# Nanobody variants against an HTH cro/C1-type domain-containing protein

The target is an HTH cro/C1-type domain-containing protein.

Target sequence: MNDLAQKIGHAIRTCRVDQKITQEKLALLCNIDRSYLGRIERGEVNITVLKLYEIAHMLEVEPQTLLPKA

Starting nanobody, numbered sequentially along the chain like the target: QVQLQESGGGLVQAGGSLRLSCAASGRESSNLVFGWFRQAPGKEREFVTAITKRGRGQNYADSVKGRFTISRDNAKNTAYLQMNSLKPEDTAVYYCAGVDLRESSSRGPTFYWGQGTQVTVSS

Co-folded model of the target and the binder:
């Protein structure tokens, strides 16, 4: 997968782990499978902007904090 | 040690409204993310909505966006689901869920669940 997907996935994973949130709990609250969240975090999926916002909402961060600099 | 009690379900005509409540009690019940899930007969339980502890983050399933609103009253340790413009396909048992996102799940449940409340929408 491309570099952007990996950077976004890494940011999501880092944010989740820093808050001590399991993949299972976050995935359920975002209405996705835990395995799919794992793929997102590894940069194996091109997520939509809407899905990024849902993830950011449950992590209680601004969505832009999960985006790399352009 | 969190206990959840749903209320407010019932029978309503299509186009009508209902408001569900979920009261949380027990130790650490003030730290919860609240969610609502539903299960129609013969179907798997599906996500409806969730609201974060501070209430700033909210997610909705596509099937309910614009019609359902989750809210919470932290002083009462209670979550609410306002359901408007109800359709027969909203008929289900609605379950309140509680999650402490920052707590390890190694010895406890992933989610705390209520007993469920029946919502029936007649055509």
């Amino acid at each position: 997968m491309n570099d952007l997907a990996q950077k976004i996935g890494h940011a999501i994973r880092t944010c989740r782990v820093d808050q001590k949130i399991t993949q299972e709990k976050l995935a359920l609250l975002c209405n996705i499978d835990r395995s799919y969240l794992g793929r997102i975090e590894r940069g194996e999926v091109n997520i939509t902007v809407l899905k990024l916002y849902e993830i950011a909402h449950m992590l209680e961060v601004e969505p832009q904090t999960l985006l790399p600099k352009a | 040690q969190v206990q959840l009690q749903e209320s407010g379900g019932g029978l309503v005509q299509a186009g009508g409204s209902l408001r569900l409540s979920c009261a949380a009690s027990g130790r650490e019940s003030s730290n919860l993310v609240f969610g609502w899930f539903r299960q129609a007969p013969g179907k798997e339980r599906e996500f409806v909505t969730a609201i974060t502890k501070r209430g700033r983050g909210q997610n909705y399933a596509d099937s309910v966006k614009g019609r359902f609103t989750i809210s919470r009253d932290n002083a009462k340790n209670t979550a609410y689901l306002q359901m408007n413009s109800l359709k027969p396909e909203d008929t289900a048992v609605y379950y309140c869920a509680g999650v402490d996102l920052r707590e390890s799940s190694s010895r406890g449940p992933t989610f705390y669940w209520g007993q469920g409340t029946q919502v029936t929408v007649s055509s």

Every structure here, and every gain, loss or tie, is a computed estimate rather than a measurement.

## 1. What happens with V to I at position 33 and K to T at position 53?

Prediction: The variant underperforms the starting design in silico. V33 in CDR1 rests against the target's L29, while K53 in CDR2 has no lasting contact. Isoleucine may crowd L29, but the variant has no reliable pose in which to check. The starting design remains the running best.

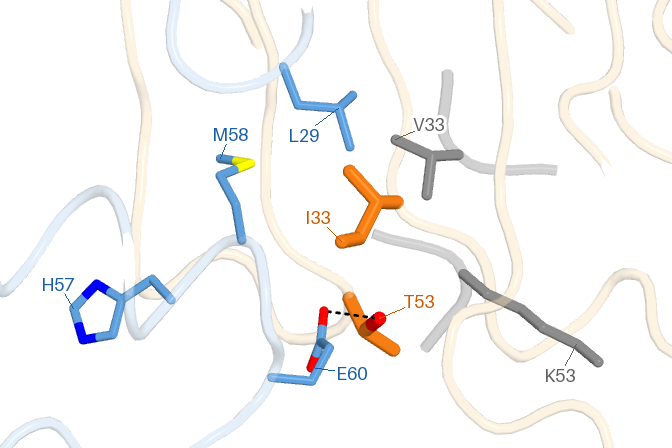
V to I at position 33 and K to T at position 53 near target L29, H57, M58 and E60, with old side chains gray, new ones orange and target residues blue. Dashes in these pictures mark polar contacts in a single prediction; the text goes by what most predictions agree on, which may be fewer bonds.

## 2. How does CDR3 take S to P at position 105 and G to E at position 108?

Prediction: These mutations are expected to hurt and are dropped. S105 only grazes the target's T22, G108 has no steady partner, and the variant's placement is uncertain. Both changes restrict the backbone, so an altered loop shape is one possible cause.

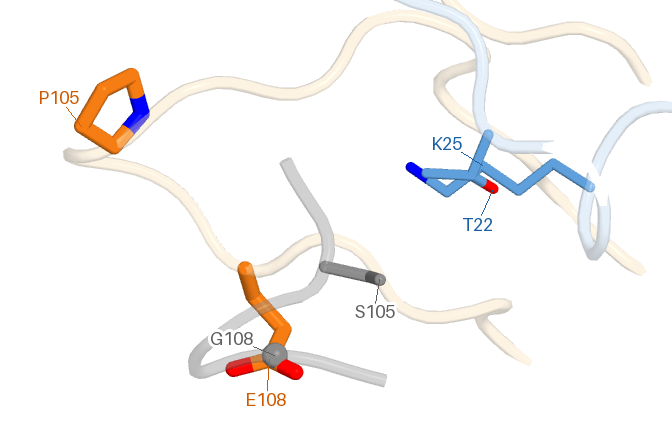
S to P at position 105 and G to E at position 108, overlaid on the earlier pose near target T22 and K25.

## 3. What about R to Y at position 54, R to N at position 56 and F to E at position 111?

Prediction: This variant ranks higher and becomes the running best. In CDR2, R54 and R56 give up salt bridges to the target's E60 and E62; Y54 finds no regular partner and N56 only brushes E60. In CDR3, F111 lies against target K25, L28 and L29, whereas E111 just reaches L28.

Elsewhere, the binder's T52 loses its hydrogen bond to E60, while its N59 and T110 gain bonds to target H57 and K25, respectively. These new bonds may offset the losses, though no single mutation can be credited.

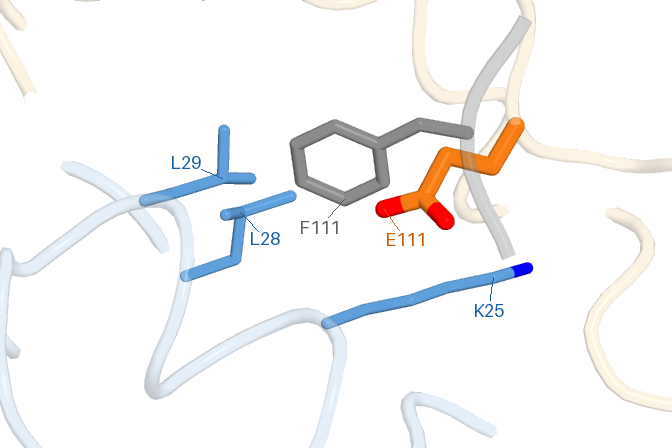
F to E at position 111, beside target K25, L28 and L29.

## 4. What follows from N to R at position 59 and T to V at position 110?

Prediction: Binding is predicted to be much weaker, so neither is kept. N59 in CDR2 hydrogen-bonds to the target's H57 and the backbone of L29 and E54, and lies against E54 and M58. T110 in CDR3 bonds to target K25. No dependable pose emerges, plausibly because arginine is too long for asparagine's niche and valine lacks threonine's hydroxyl.

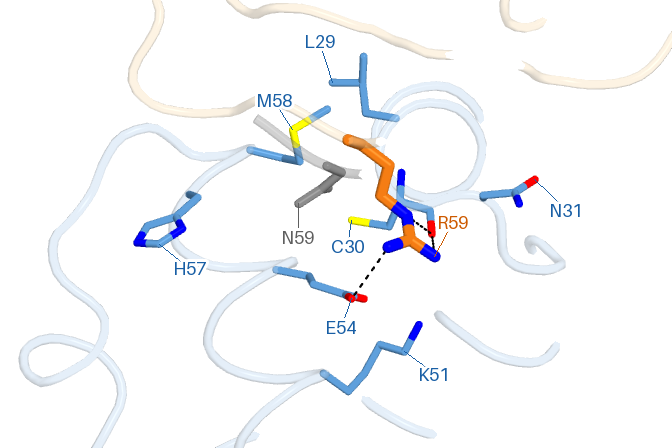
N to R at position 59, among target L29, E54, H57 and M58.

## 5. How do V to R at position 99 and E to D at position 111 fare?

Prediction: They rank far below the running best, which stands. V99 in CDR3 leans on the target's K25, and E111 skims L28. Arginine would bring bulk and positive charge beside that lysine, and aspartate shortens the reach at 111, but the modelled complex is too uncertain to confirm either problem.

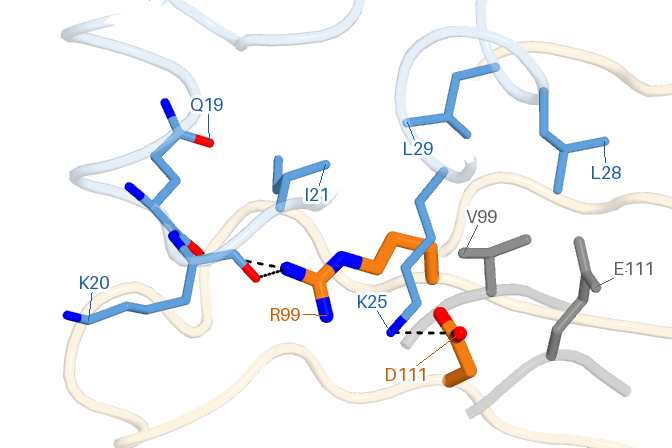
V to R at position 99 and E to D at position 111, near target I21, K25, L28 and L29.

## 6. What comes of V to L at position 99 and S to A at position 104?

Prediction: The pair underperforms badly in silico and is discarded, with no trustworthy pose. Leucine keeps the nonpolar character V99 presents to target K25, but is larger and branches differently. Since S104 in CDR3 has no stable contact, a shape requirement at 99 is the likelier explanation.

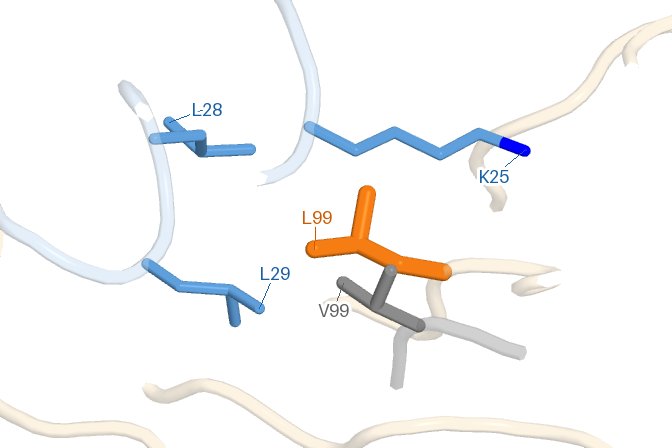
V to L at position 99, next to target K25, L28 and L29.

## 7. What is the effect of G to R at position 57 and L to F at position 101?

Prediction: They are expected to hurt greatly and are set aside. G57 in CDR2 sits at the edge of target H57 and M58, and L101 in CDR3 nestles against target I21 and K25. Either larger side chain could overfill its space, though the variant cannot be placed with confidence.

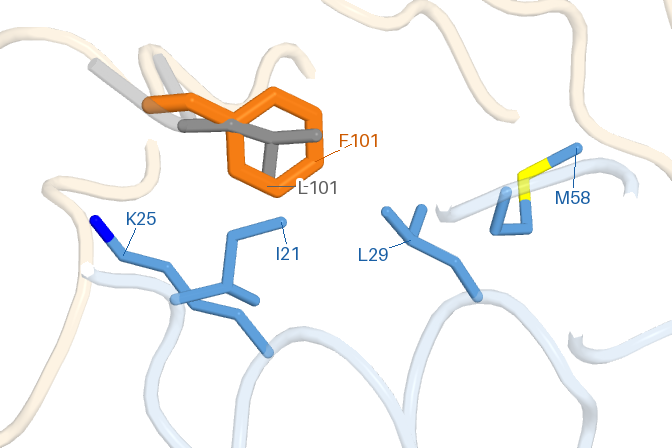
L to F at position 101, overlaid on the earlier pose near target I21, K25, L29 and M58.

## 8. How does CDR2 respond to N to G at position 56, G to Y at position 57 and Q to T at position 58?

Prediction: The variant ranks much lower and is not kept. N56 and G57 touch the target only lightly, but Q58 hydrogen-bonds through its backbone to target H57. Moving the glycine and adding a ring might distort this stretch; no credible pose is available to show it.

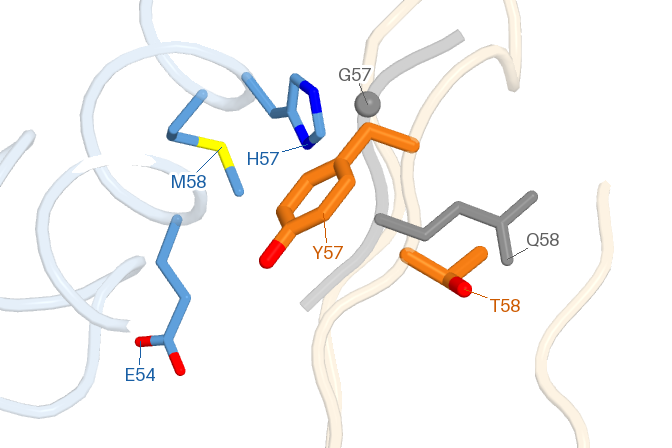
G to Y at position 57 and Q to T at position 58, by target E54, H57 and M58.

## 9. What about E to S at position 103 and S to D at position 104?

Prediction: This variant outperforms the running best in silico and replaces it. The negative charge moves one step along CDR3. S103 grazes target K25 just as E103 does, and position 104 stays without a steady partner, so the contacts do not explain the gain.

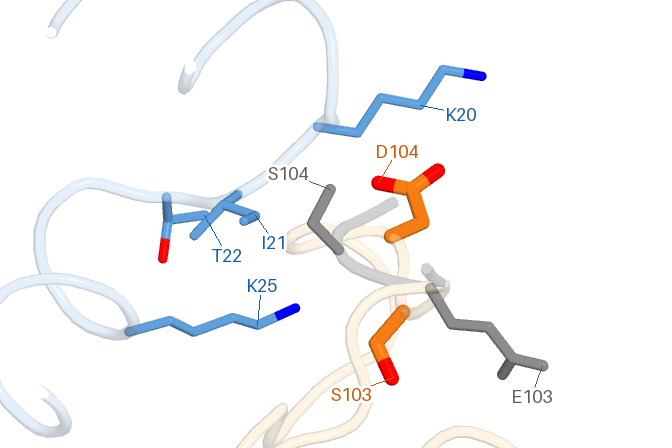
E to S at position 103 and S to D at position 104, near target K20, I21, T22 and K25.

## 10. What happens with V to G at position 99 and D to L at position 100?

Prediction: Much weaker binding is expected, and both are dropped. In CDR3, V99 now contacts target K25 and L29, and the backbone of D100 bonds to K25. Glycine removes the packing side chain, and the pose becomes unreliable. Larger and smaller replacements have now accompanied steep losses, suggesting that valine's size suits this spot.

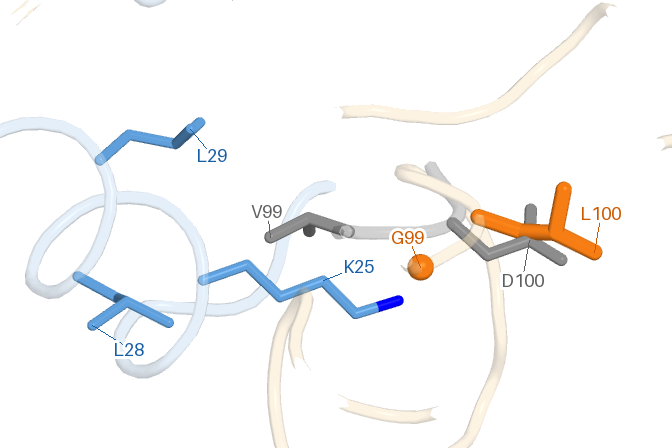
V to G at position 99 and D to L at position 100, beside target K25, L28 and L29.

## 11. Where do G to D at position 57 and E to D at position 111 lead?

Prediction: They rank far lower, leaving the running best unchanged. Binder G57 brushes target H57 and M58, while E111 rests on target L28, near the like-charged E24. Aspartate at 111 keeps the charge with less surface for packing. Without a settled pose, its effect cannot be separated from the loss of glycine.

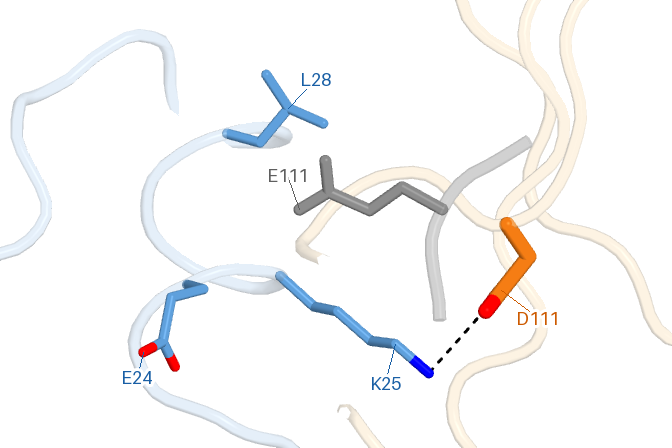
E to D at position 111, near target E24, K25 and L28.

## 12. How do V to I at position 33, T to R at position 52 and Y to D at position 54 fare?

Prediction: The trio is expected to hurt severely and is not carried forward. V33 contacts target L29. In CDR2, T52 fits against target M58 and E60, bonding to the latter, and Y54 grazes E60. Crowding at 33 or 52, or aspartate repelling E60, could explain why no convincing complex emerges.

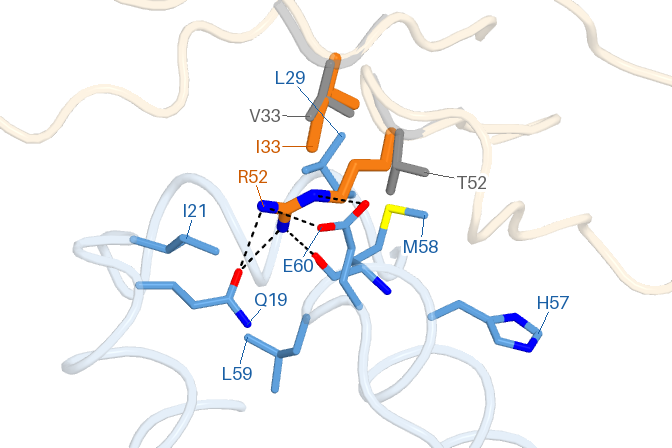
T to R at position 52 and V to I at position 33, near target L29, M58 and E60.

## 13. What follows from G to Y at position 57, Q to T at position 58 and D to Q at position 100?

Prediction: In silico, the variant underperforms by a wide margin and is discarded. The binder's Q58 and D100 make backbone bonds to target H57 and K25, respectively, and the variant's pose is too doubtful to trace them. The two CDR2 mutations also appear in variant 8, which casts suspicion on that pair.

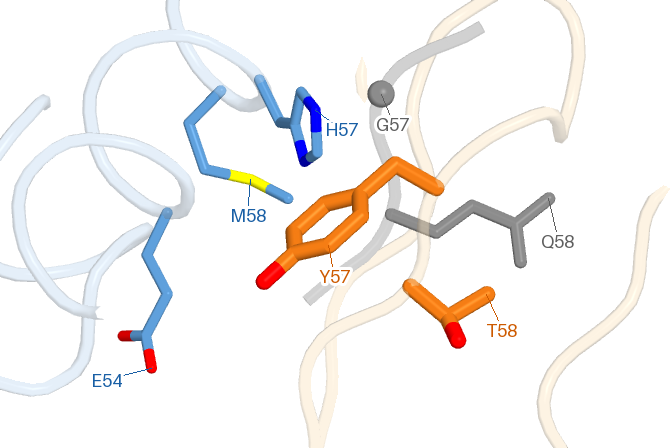
G to Y at position 57 and Q to T at position 58, near target E54, H57 and M58.

## 14. How does CDR3 take D to H at position 100 and G to E at position 108?

Prediction: The variant is predicted to bind more tightly and becomes the running best. H100 preserves the backbone bond to target K25, and E108, like the glycine, has no lasting contact. Binder S103 gains a backbone-to-backbone hydrogen bond with target K20, so the benefit may come from how the loop sits. E108 also appears in variant 2, hinting that proline was the trouble there, although the backgrounds differ.

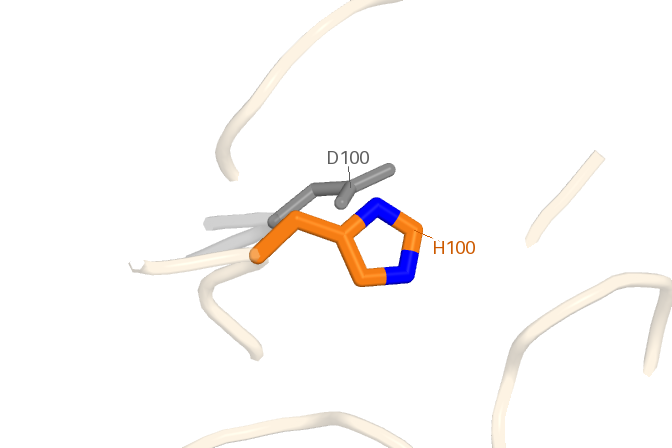
D to H at position 100, with no target residue near enough to draw.

## 15. What about G to R at position 55, G to Y at position 57 and E to L at position 111?

Prediction: This combination ranks far lower and is dropped. In CDR2, R55 replaces a glycine without steady contacts, hydrogen-bonding to target E60 and forming a salt bridge with E62. Y57 lies against target H57 and E60 and bonds to E62, and binder Y54 also engages E60. L111 meets target L28 and removes the like charge near E24.

These added contacts do not explain the decline. Replacing two glycines may strain the loop.

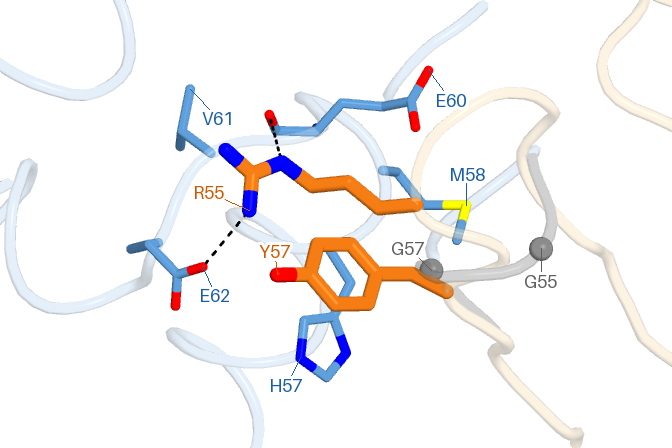
G to Y at position 57 and G to R at position 55, by target H57, E60 and E62.

## 16. What comes of A to S at position 50 and G to Y at position 57?

Prediction: Binding is predicted to weaken sharply, so the running best stands. In CDR2, A50 skims target L29 and M58, whereas S50 bonds to the L29 backbone. Y57 settles against target E54 and H57.

The binder's N59 trades its bond to the L29 backbone for one to C30, Q58 loses its bond to target H57, and T52 leaves E60. New contacts from binder K53 to target E60 and binder L101 to target M58 apparently do not compensate.

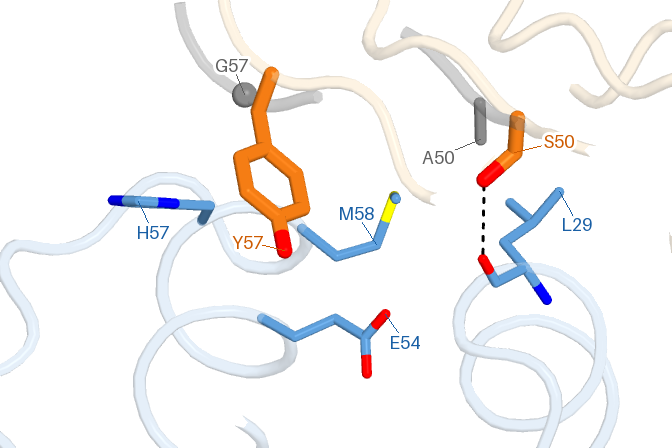
G to Y at position 57 and A to S at position 50, near target L29, E54, H57 and M58.

## 17. What is the effect of Y to R at position 54 and G to Y at position 57?

Prediction: The pair is expected to hurt considerably and is not kept. Neither residue at binder position 54 holds a steady contact. Y57 spreads over target E54, H57 and M58, while the binder loses the T52 contact with E60, the Q58 bond to H57 and the N59 bond to the E54 backbone. The ring seems to push CDR2 out of position.

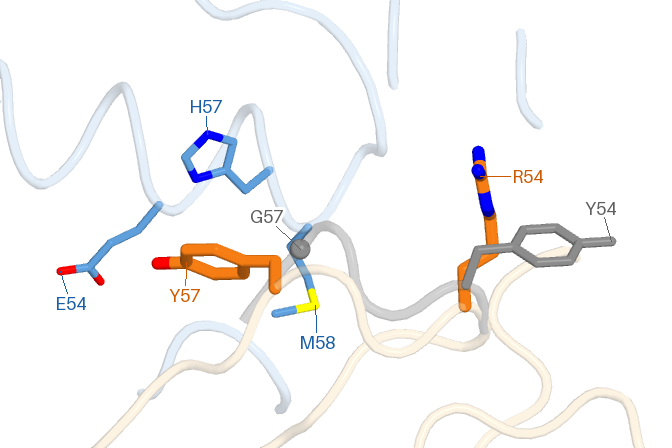
G to Y at position 57 and Y to R at position 54, beside target E54, H57 and M58.

## 18. How do G to H at position 57 and N to I at position 59 fare?

Prediction: They underperform heavily in silico and are dropped. The binder's new histidine touches and hydrogen-bonds to the target's H57, but binder Q58 loses its backbone bond there. I59 contacts target C30 and E54, yet its nonpolar side chain cannot reproduce asparagine's bonds to L29, E54 and H57, a likely cost.

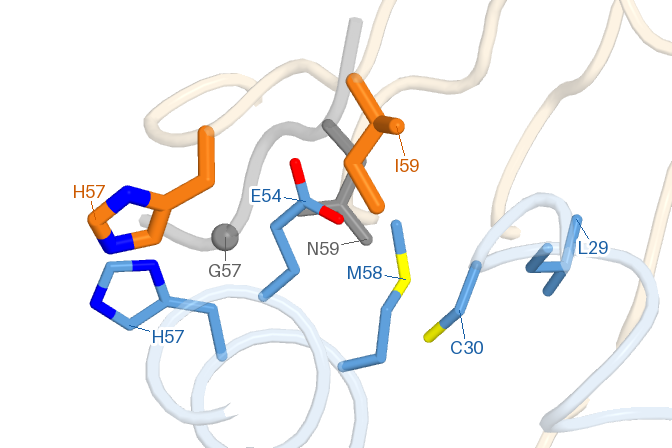
N to I at position 59 and G to H at position 57, among target L29, C30, E54, H57 and M58.

## What does this target want from a binder?

The overall best is variant 14, which also carries the mutations of variants 3 and 9. It ranks far above the starting design, with a confidently predicted interface.

Final sequence: QVQLQESGGGLVQAGGSLRLSCAASGRESSNLVFGWFRQAPGKEREFVTAITKYGNGQNYADSVKGRFTISRDNAKNTAYLQMNSLKPEDTAVYYCAGVHLRSDSSREPTEYWGQGTQVTVSS

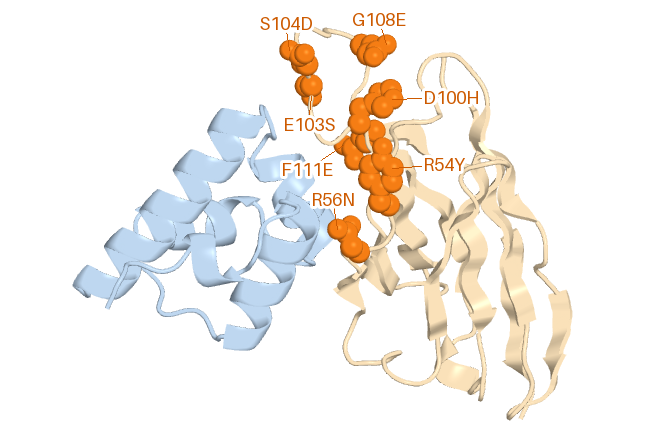
The whole final complex, with the target pale blue, the binder pale orange and side chains that differ from the start as orange spheres.

The predictions favor nonpolar cover for the target's helical L28 and L29, supplied by binder V33, framework F37 and F47, and L101, which also meets target I21. In CDR2, they favor compact T52 against target M58 and E60, glycine at 57, the Q58 backbone bond to target H57, and a short amide at 59 bonding to target L29, E54 and H57.

In CDR3, they favor valine at 99 and a loop that holds target K25 through V99, H100, S103 and T110. Binder S103 also pairs with the target's K20 backbone, while R102 bonds to target Q19 and forms a salt bridge with E60. The starting salt bridges from binder positions 54 and 56 appear dispensable, and E111 is tolerated despite the nearby target E24.

The predictions disfavor variants that replace binder G57, N59 or V99, or that carry isoleucine at 33 or aspartate at 111, though none of these changes is tested alone. Preserving the close fit and backbone hydrogen bonds appears to matter more than adding contacts with larger side chains.